# A nanobody against a PepSY domain, mutation by mutation

Let's begin with the surface our nanobody covers: a helix, the loop that follows it, and the neighbouring strands, where hydrophobic side chains lie among charged ones. It belongs to a PepSY domain-containing protein from the Bacteroidota/Chlorobiota group.

Here is the target: MLDVKEATQVALSYFEDLYGEDAFSNVLLEEVEREEEDDTPYWLITIGFTETESEGPMGSLASNRRYKRFKVDAETGEVLSMKIRSVKNA

And here is the starting nanobody: EVQLVESGGGTVQPGGSLRLSCEVSGTGVTIQLYGWDRQAPGKQRELVATIVGDTKTFYADSVKGRFAISRDKDKNTVYLEMNNLKPEDTAVYYCDVLWGRDGGKRVHESWGQGTQVTVSS

This is the structural model for those sequences.
């Protein structure tokens, strides 16, 4: 059974594999929740990151924080989903 | 290149209390997650408590309600308050962190050398 640390590492590894290193910075663990559906435990891991470049006039001053939420099976370590998370607008 | 220094272990009687401390230092790093692991002789390592940010905490079922993790907002220091200690809490306790270099993308794990906690009747 994965603990929160193991689930976070899985989510971060999954994030790294999907997104190259040149487009994003300031990768942070933003939210963590433990949940259960139908007696299956899972972790919800929210990773925040910053797009470091923008063609806009003040891209580095604009909030480029984006968030992805990973659903990780706590028993198997499988990433069940990755979804866009809009924490500041929710 | 994160350094962890644990303290506060020792021997106590059942029902006693201990407070573990872990000072985390490093230049140009951000700590993503603080935790405390333990490993009793002949058993697998177990994560007992975690704090994410300043307020989101998780506990193993075996310690919930008895242990409290906290951190000092102004330092990279994490604490584990252990109350109503039981013989089954006897273990080496490790401070554990996930961290990354400032502005970086990679996240790393580091832990200390451990501090012994012994609960004996």
């Amino acid at each position: 059974m994965l603990d929160v640390k193991e689930a976070t590492q899985v989510a971060l590894s999954y994030f790294e594999d999907l997104y190259g290193e040149d487009a994003f910075s300031n990768v942070l663990l933003e939210e963590v929740e433990r949940e259960e559906e139908d007696d299956t435990p899972y972790w919800l891991i929210t990773i925040g990151f910053t797009e470091t470049e923008s063609e806009g006039p003040m891209g580095s001053l604009a909030s480029n924080r984006r968030y992805k939420r990973f659903k990780v099976d706590a028993e198997t370590g499988e990433v069940l989903s990755m979804k866009i998370r809009s924490v500041k607008n929710a | 290149e994160v350094q962890l220094v644990e303290s506060g272990g020792g021997t106590v009687q059942p029902g006693g209390s201990l407070r573990l401390s872990c000072e985390v230092s490093g230049t140009g790093v951000t700590i993503q997650l603080y935790g405390w692991d333990r490993q009793a002789p002949g058993k697998q390592r177990e994560l007992v408590a975690t704090i994410v940010g300043d307020t989101k905490t998780f506990y193993a079922d075996s310690v919930k309600g008895r242990f409290a993790i906290s951190r000092d907002k102004d330092k990279n220091t994490v604490y584990l308050e252990m109350n109503n200690l039981k013989p089954e809490d006897t273990a080496v306790y490790y401070c554990d962190v996930l961290w990354g270099r400032d502005g970086g993308k990679r996240v790393h794990e580091s832990w200390g050398q451990g501090t012994q906690v012994t609960v004996s009747s």

Every structure here is computed, and every change in binding is a prediction rather than a measurement. Numbering runs sequentially along each chain, without an antibody scheme.

At the start, the binder's CDR1 touches target Lys5 and residues 27 to 29, CDR2 lies against target Val4 and the strands, and CDR3 follows the helix toward the loop. The framework adds contacts with target Asp3 and Lys5. Each candidate is built on the best design so far, which we'll call the reference. Mutations are always in the binder.

## Phe58→Asn + Lys105→Leu

Here's what this pair does in the prediction: it lowers affinity. In the reference, CDR2's Phe58 rests on target Val4, Val32 and Trp43, while CDR3's Lys105 lies against target Glu16, Glu21 and Val27. The candidate has no reliable pose. Small, polar asparagine seems a poor substitute on a hydrophobic patch, but we can't separate the two mutations.

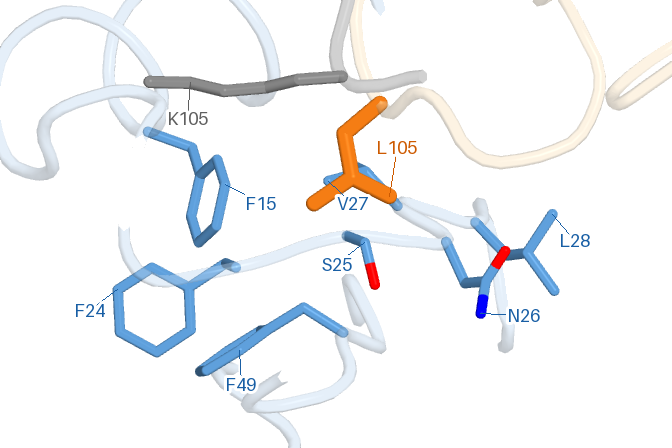
Lys105→Leu, laid onto the reference pose near target Phe15, Phe24 and Val27, with the old side chain gray, the new one orange and target residues blue. Dashes in these pictures mark polar contacts in a single prediction; only those that persist from model to model count as bonds in the text.

## Phe58→Val + Asp96→Leu + Val107→Asn

In this variant, the modelled interaction is weakened. Again the binder finds no dependable placement. Valine is smaller than the ring it replaces; in CDR3, leucine cannot keep Asp96's salt bridge to target Lys5, and asparagine puts a polar group where Val107 met target Leu12. Any of these could contribute.

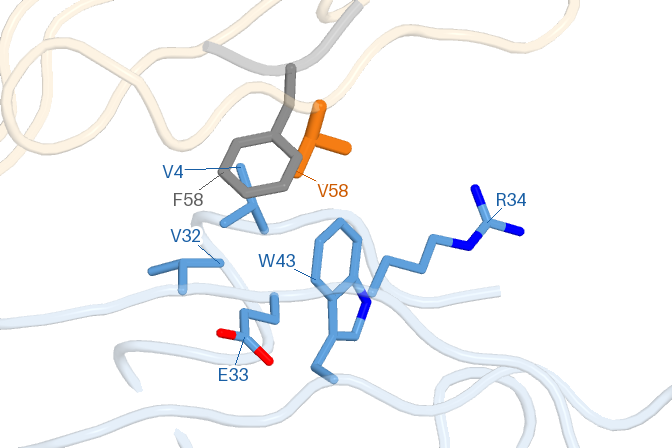
Phe58→Val beside target Val4, Val32 and Trp43.

## Thr30→Pro + Phe58→Ser + Arg106→Pro

On this prediction, these mutations would make binding weaker. Thr30 in CDR1 only grazes target Leu28, as Arg106 in CDR3 does target Glu16, but prolines could reshape both loops. Serine also removes the ring at 58. With the pose uncertain, the cause stays open.

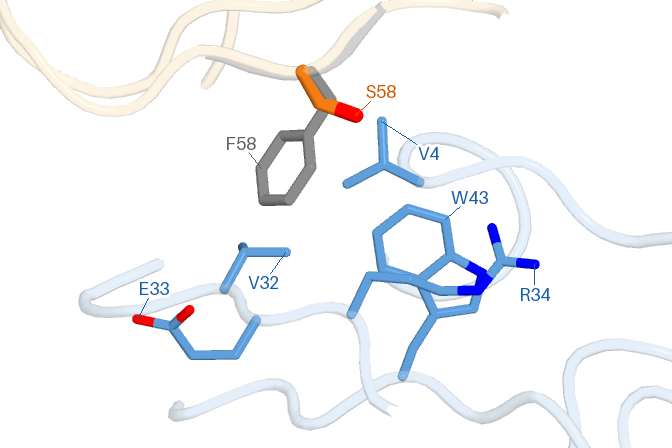
Phe58→Ser, laid onto the reference pose near target Val4, Val32 and Trp43.

## Leu33→Phe + Val107→Tyr

Here's the predicted effect of this pair: affinity falls. CDR1's Leu33 sits against target Lys5, and Val107 against target Leu12. Aromatic rings may be too bulky beside the helix, though there is no trustworthy pose to check. The starting design remains our reference.

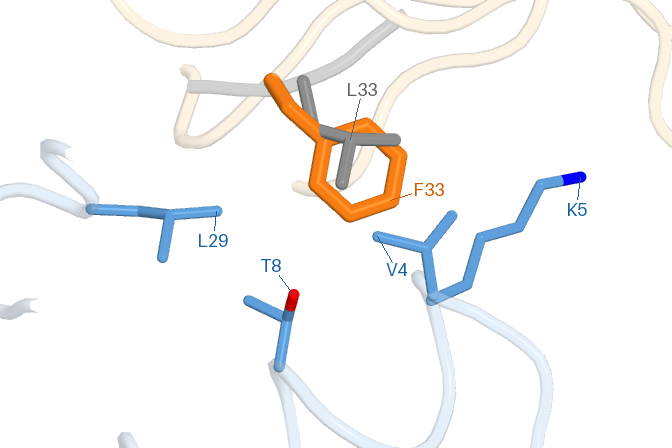
Leu33→Phe among target Val4, Lys5, Thr8 and Leu29.

## Gly100→Leu + Val107→Ile + Glu109→Tyr

In this variant, the predicted interaction is greatly strengthened. All three mutations lie in CDR3. Gly100 had no steady contact, and leucine now reaches target Val27. Ile107 keeps the contact with target Leu12. Tyr109 trades a salt bridge to target Lys5 for a hydrogen bond, while still lying against that lysine. Nearby, the binder's Lys105 leaves target Glu21 and picks up Phe15, Tyr19 and Gly20.

Added hydrophobic burial is a plausible explanation, though no single mutation can take the credit. All three carry forward in the new reference.

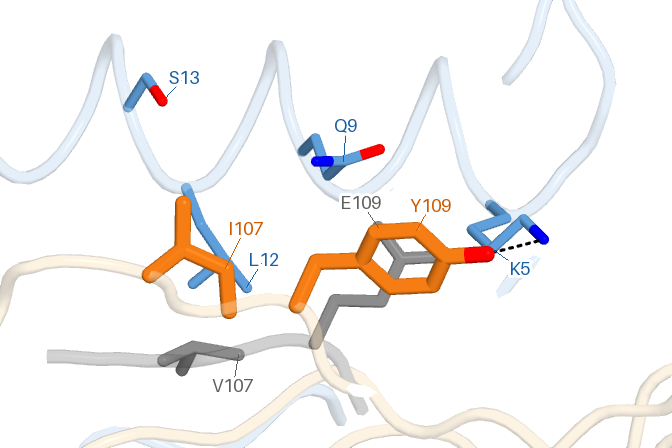
Glu109→Tyr and Val107→Ile along target Lys5, Gln9, Leu12 and Ser13.

## Phe58→Ser + Leu100→Met

On this prediction, the pair would make binding much weaker. Serine gives up the ring against target Val4, Val32 and Trp43, and a more flexible methionine replaces the leucine on target Val27. No convincing pose emerges. The recurring loss of Phe58 is suspicious, but it has always had company.

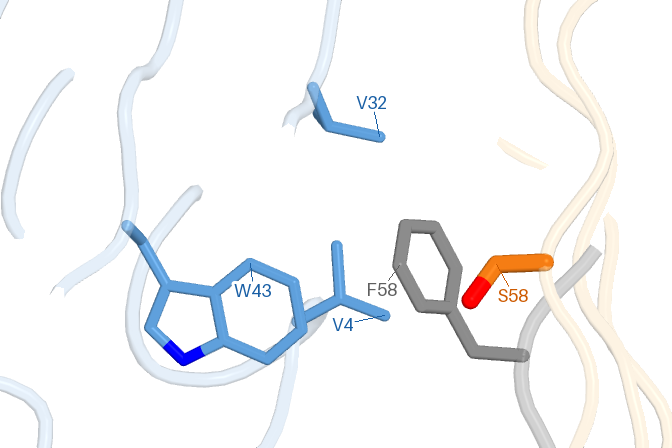
Phe58→Ser facing target Val4, Val32 and Trp43.

## Gly104→Ile + Lys105→Leu

Here's what these CDR3 mutations do in the model: they raise affinity substantially. Gly104 only brushed target Val27; isoleucine rests against target Glu21. Lys105 gives up its hydrogen bonds to the backbone of target Asp22 and Phe24. Its replacement, leucine, nestles against target Phe15, Glu16, Glu21 and Val27, with a backbone-to-backbone hydrogen bond to Glu21. The binder's Arg106 also gains a salt bridge to that glutamate, and Leu33 reaches target Leu29.

Leucine plausibly suits both the hydrophobic residues and the carbon stems of the glutamates. Notice that this mutation appeared in our first candidate, with a different partner and background: a combination can't tell us the value of each member. Both mutations join the reference.

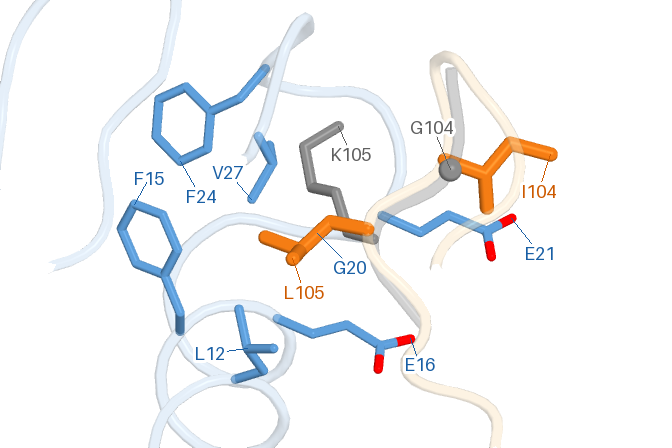
Lys105→Leu and Gly104→Ile near target Phe15, Glu16, Glu21 and Val27.

## Leu33→Ile + Asp96→Tyr + Leu98→Met

In this variant, the computed interaction is greatly weakened. Watch target Lys5. Ile33 no longer touches it, Tyr96 lies against it without the old salt bridge, and CDR3's Met98 leaves target Lys5 and Gln9, settling on Thr8 and Leu12. Arg106 also loses its salt bridge to target Glu16. Stripping partners from the lysine is a likely part of the cost.

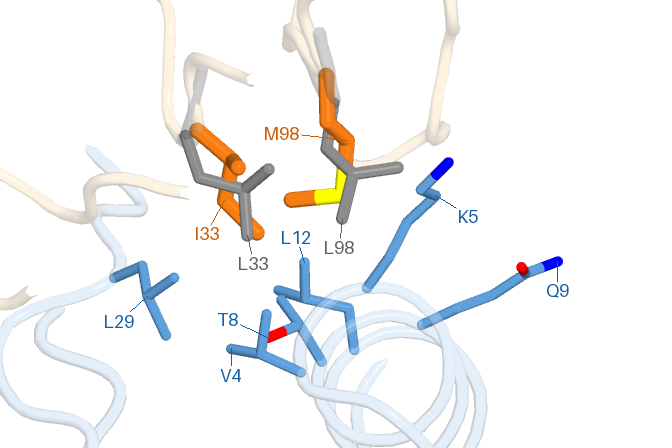
Leu33→Ile and Leu98→Met around target Lys5, Thr8, Leu12 and Leu29.

## Val52→Ile + Leu105→Gln

On this prediction, the pair would make binding weaker. In CDR2, Ile52 touches target Leu29 and Val32 just as valine did. Gln105 adds hydrogen bonds to the backbone of target Gly20, Ala23 and Phe24, but leaves Glu16, and the binder's Ile104 and Leu33 lose contacts too. The new bonds may not repay the cost of taking a polar group out of water.

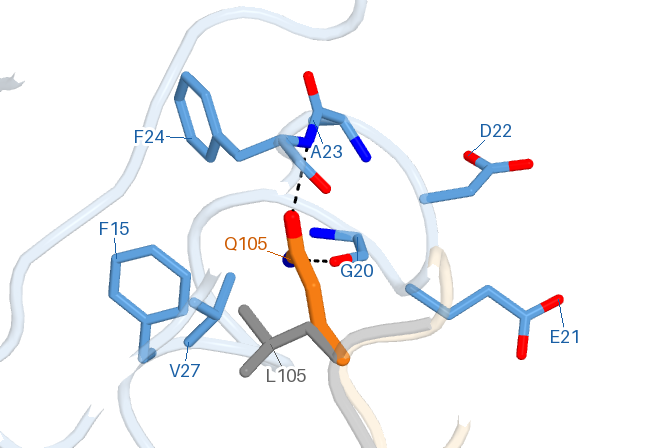
Leu105→Gln beside target Gly20, Glu21, Ala23 and Phe24.

## Gln32→Asn + Tyr109→Val

Here's the predicted effect: affinity drops sharply. CDR1's Gln32 hydrogen-bonds to the backbone of target Val27 and Leu29, and the shorter asparagine keeps only the Leu29 bond. Val109 loses target Lys5 altogether and just skims Gln9. Leu33 loses some packing as well. Both new side chains appear to lack the necessary reach.

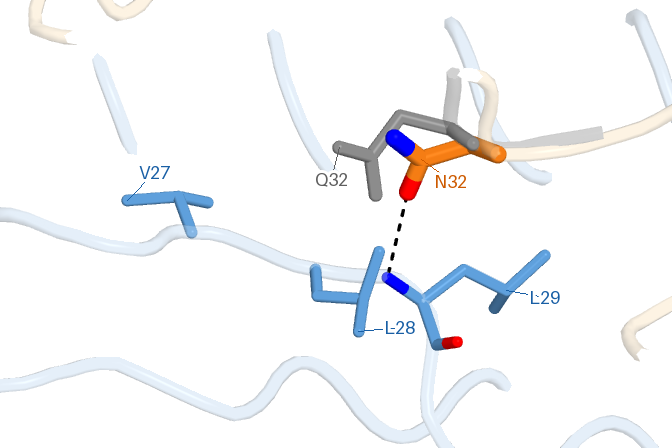
Gln32→Asn beside target Val27, Leu28 and Leu29.

## Gln32→Leu + Arg106→Pro

In this variant, the modelled interaction is weakened. Leu32 still touches target Leu28, but its side chain can't form hydrogen bonds. Pro106 touches target Glu21, without arginine's salt bridges to Glu16 and Glu21. The binder's Gly103 gains backbone bonds to target Asn26 and Val27, while Leu105 loses its bond to Glu21. That rearrangement apparently doesn't make up for the losses.

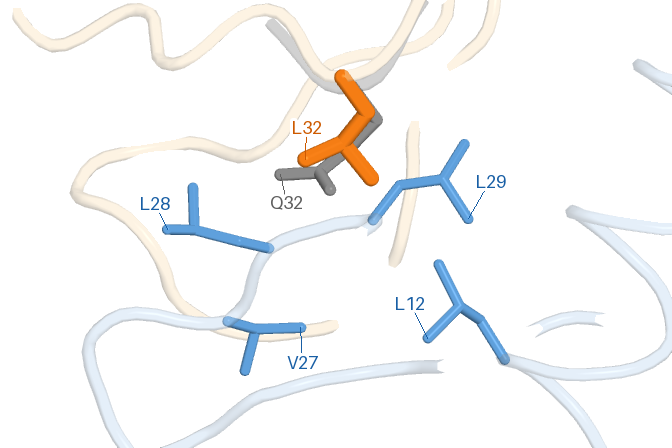
Gln32→Leu near target Leu12, Val27, Leu28 and Leu29.

## Leu100→Arg + Arg106→Trp

On this prediction, the pair would make binding far weaker. It puts a charge where leucine met target Val27, and removes the charge that paired with target Glu16 and Glu21. Both look like chemical mismatches, although the pose is too uncertain to confirm either.

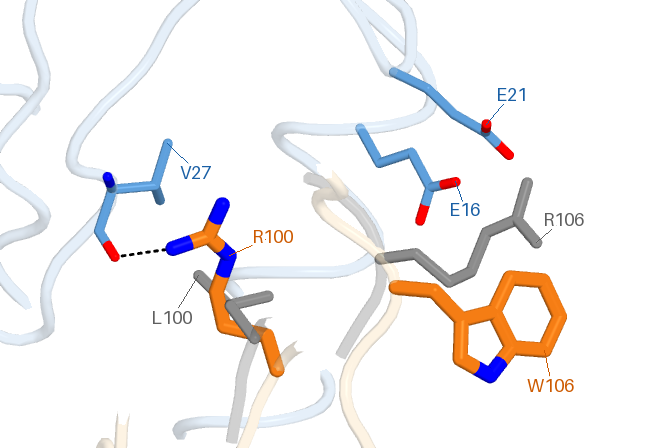
Arg106→Trp and Leu100→Arg near target Glu16, Glu21 and Val27.

## Leu100→Ile + Arg106→Ser

Here's what this pair does to computed affinity: it lowers it considerably. Ile100 keeps target Val27 and adds Leu12, whereas Ser106 holds no lasting contact. The lost salt bridges are the natural suspect, but the binder's Leu33, Leu98 and Ile107 each shed some packing too.

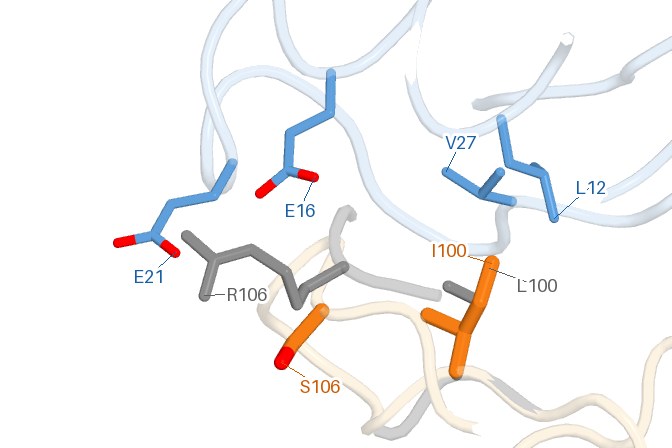
Leu100→Ile and Arg106→Ser near target Leu12, Glu16, Glu21 and Val27.

## Gln32→Phe + Leu98→Asp

In this variant, the predicted interaction is severely weakened, and no reliable pose remains. Phenylalanine can't make glutamine's bonds to the target backbone. Aspartate might look attractive near target Lys5, but Leu98 lies across Lys5, Thr8 and Gln9, where a charge could be costly to bury.

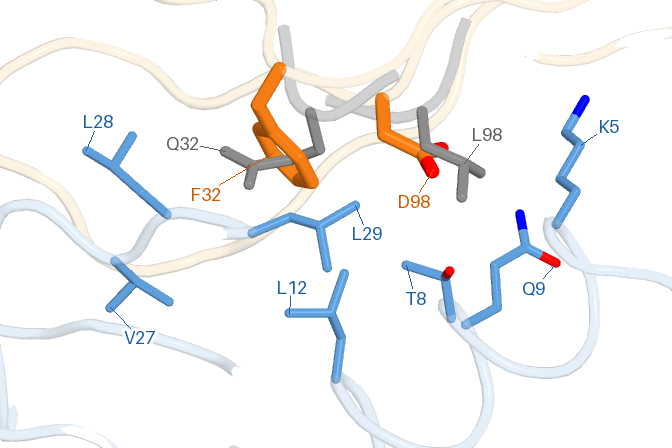
Leu98→Asp and Gln32→Phe near target Lys5, Thr8, Gln9, Val27 and Leu29.

## Leu98→Thr + Leu105→Lys

On this prediction, these mutations would make binding much weaker. Threonine offers the target helix less hydrophobic surface, and lysine returns a charge to the site beside target Phe15 and Val27. The model can't place the binder with confidence. Since earlier references accommodated Lys105, lysine alone may not explain that.

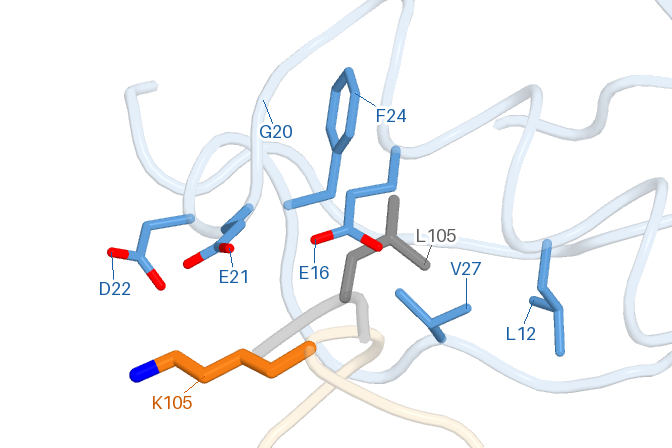
Leu105→Lys near target Glu16, Glu21, Phe24 and Val27.

## Lys56→Arg + Leu105→Phe

Here's the predicted effect of this pair: affinity falls steeply. Yet CDR2's Arg56 keeps the salt bridge to target Glu33 and adds a hydrogen bond to the backbone of target Val32, while Phe105 retains leucine's partners. Arg106 loses some packing on target Glu16, but the contacts don't account for so large a drop.

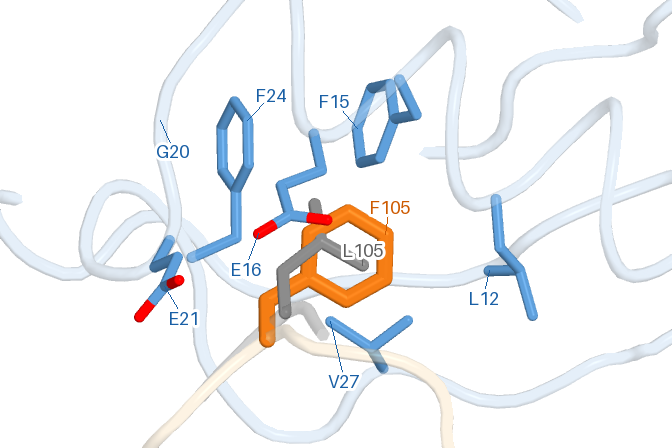
Leu105→Phe among target Phe15, Glu16, Glu21 and Val27.

## Gln32→Phe + Ile104→Ser

In this variant, the modelled interaction is greatly weakened. Phe32 spreads over target Leu12, Val27, Leu28 and Leu29, but glutamine's hydrogen bonds disappear, and neighbouring Leu33 loses target Thr8 and Leu29. Ser104 swaps packing on target Glu21 for a hydrogen bond. The ring's broader contact may come at the expense of CDR1's fit.

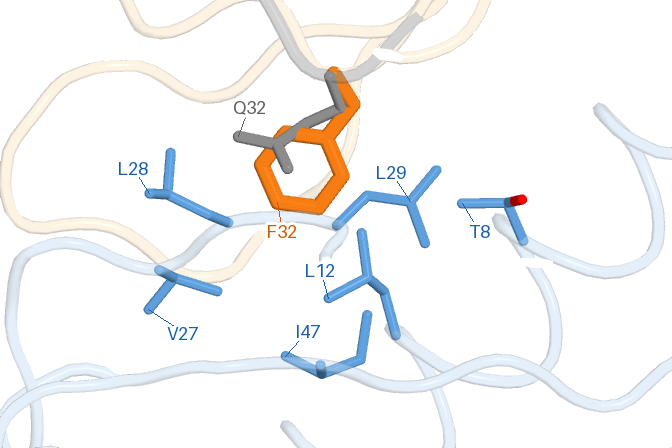
Gln32→Phe beside target Leu12, Val27, Leu28 and Leu29.

## Phe58→Gly + Gly103→Asn + Ile107→Thr

On this prediction, the trio would make binding far weaker. Gly58 leaves the hydrophobic patch uncovered, and nearby Lys56 loses its salt bridge to target Glu33. In CDR3, Asn103 touches target Ser25, where glycine only skimmed the loop, and Thr107 keeps target Gln9 and Leu12. The loosening of CDR2 seems the likeliest cause.

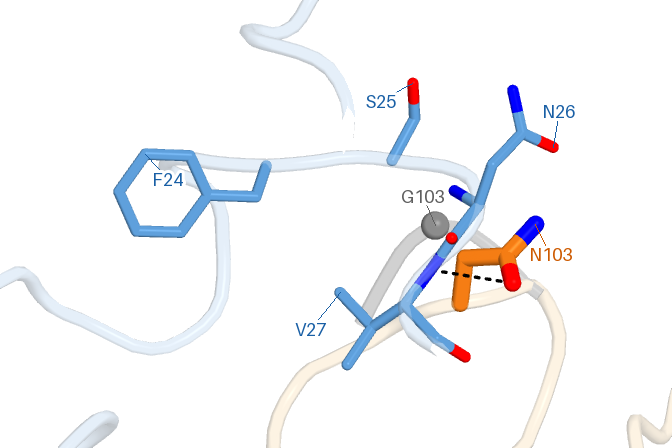
Gly103→Asn near target Phe24, Ser25, Asn26 and Val27.

## Phe58→Ile + Leu105→Trp

Here's what this pair does in the model: it lowers affinity markedly. Ile58 keeps target Val4 and Trp43 but misses Val32. Trp105 adds target Gly20 to leucine's partners, while Tyr109 loses its hydrogen bond to target Lys5 and Leu33 leaves target Thr8. Less coverage at 58 and more bulk at 105 may both disturb the fit.

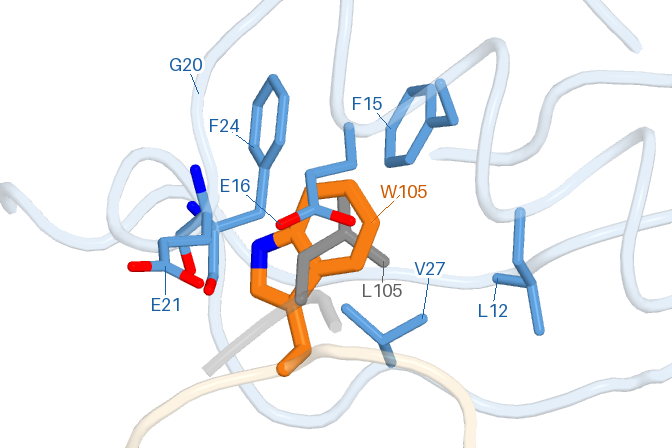
Leu105→Trp among target Phe15, Glu16, Gly20, Glu21 and Val27.

## What this target wants

Our best design carries Gly100→Leu + Gly104→Ile + Lys105→Leu + Val107→Ile + Glu109→Tyr, all in CDR3. It has a confidently modelled interface and is predicted to bind far better than the start.

Here is its sequence: EVQLVESGGGTVQPGGSLRLSCEVSGTGVTIQLYGWDRQAPGKQRELVATIVGDTKTFYADSVKGRFAISRDKDKNTVYLEMNNLKPEDTAVYYCDVLWLRDGILRIHYSWGQGTQVTVSS

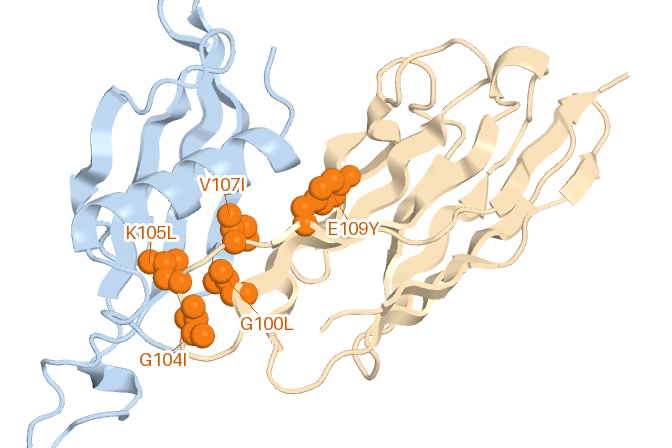
The whole final complex, with the target pale blue, the binder pale orange and side chains that differ from the start as orange spheres.

Because mutations always came in groups, our position-by-position lessons are inferences. The predictions favor aliphatic side chains along CDR3: Leu98 on the target helix, Leu100 on target Val27, Ile104 on target Glu21, Leu105 by target Phe15 and Val27, and Ile107 on target Leu12. In CDR2, they favor Phe58's ring across target Val4, Val32 and Trp43, with Val52 nearby.

They also favor well-placed polar partners. Gln32 reaches the backbone of target Val27 and Leu29. Target Lys5 is surrounded by the binder's Asp37, Asp96 and Tyr109, with Leu33 alongside. Arg106 pairs with target Glu16 and Glu21, and Lys56 with target Glu33.

On these predictions, avoid shrinking Phe58, removing Gln32's hydrogen bonds or Arg106's charge, making position 98 polar, or putting a large ring at 105. Extra contacts alone are no guarantee: the favored side chains match the local chemistry and leave their neighbours' contacts largely in place.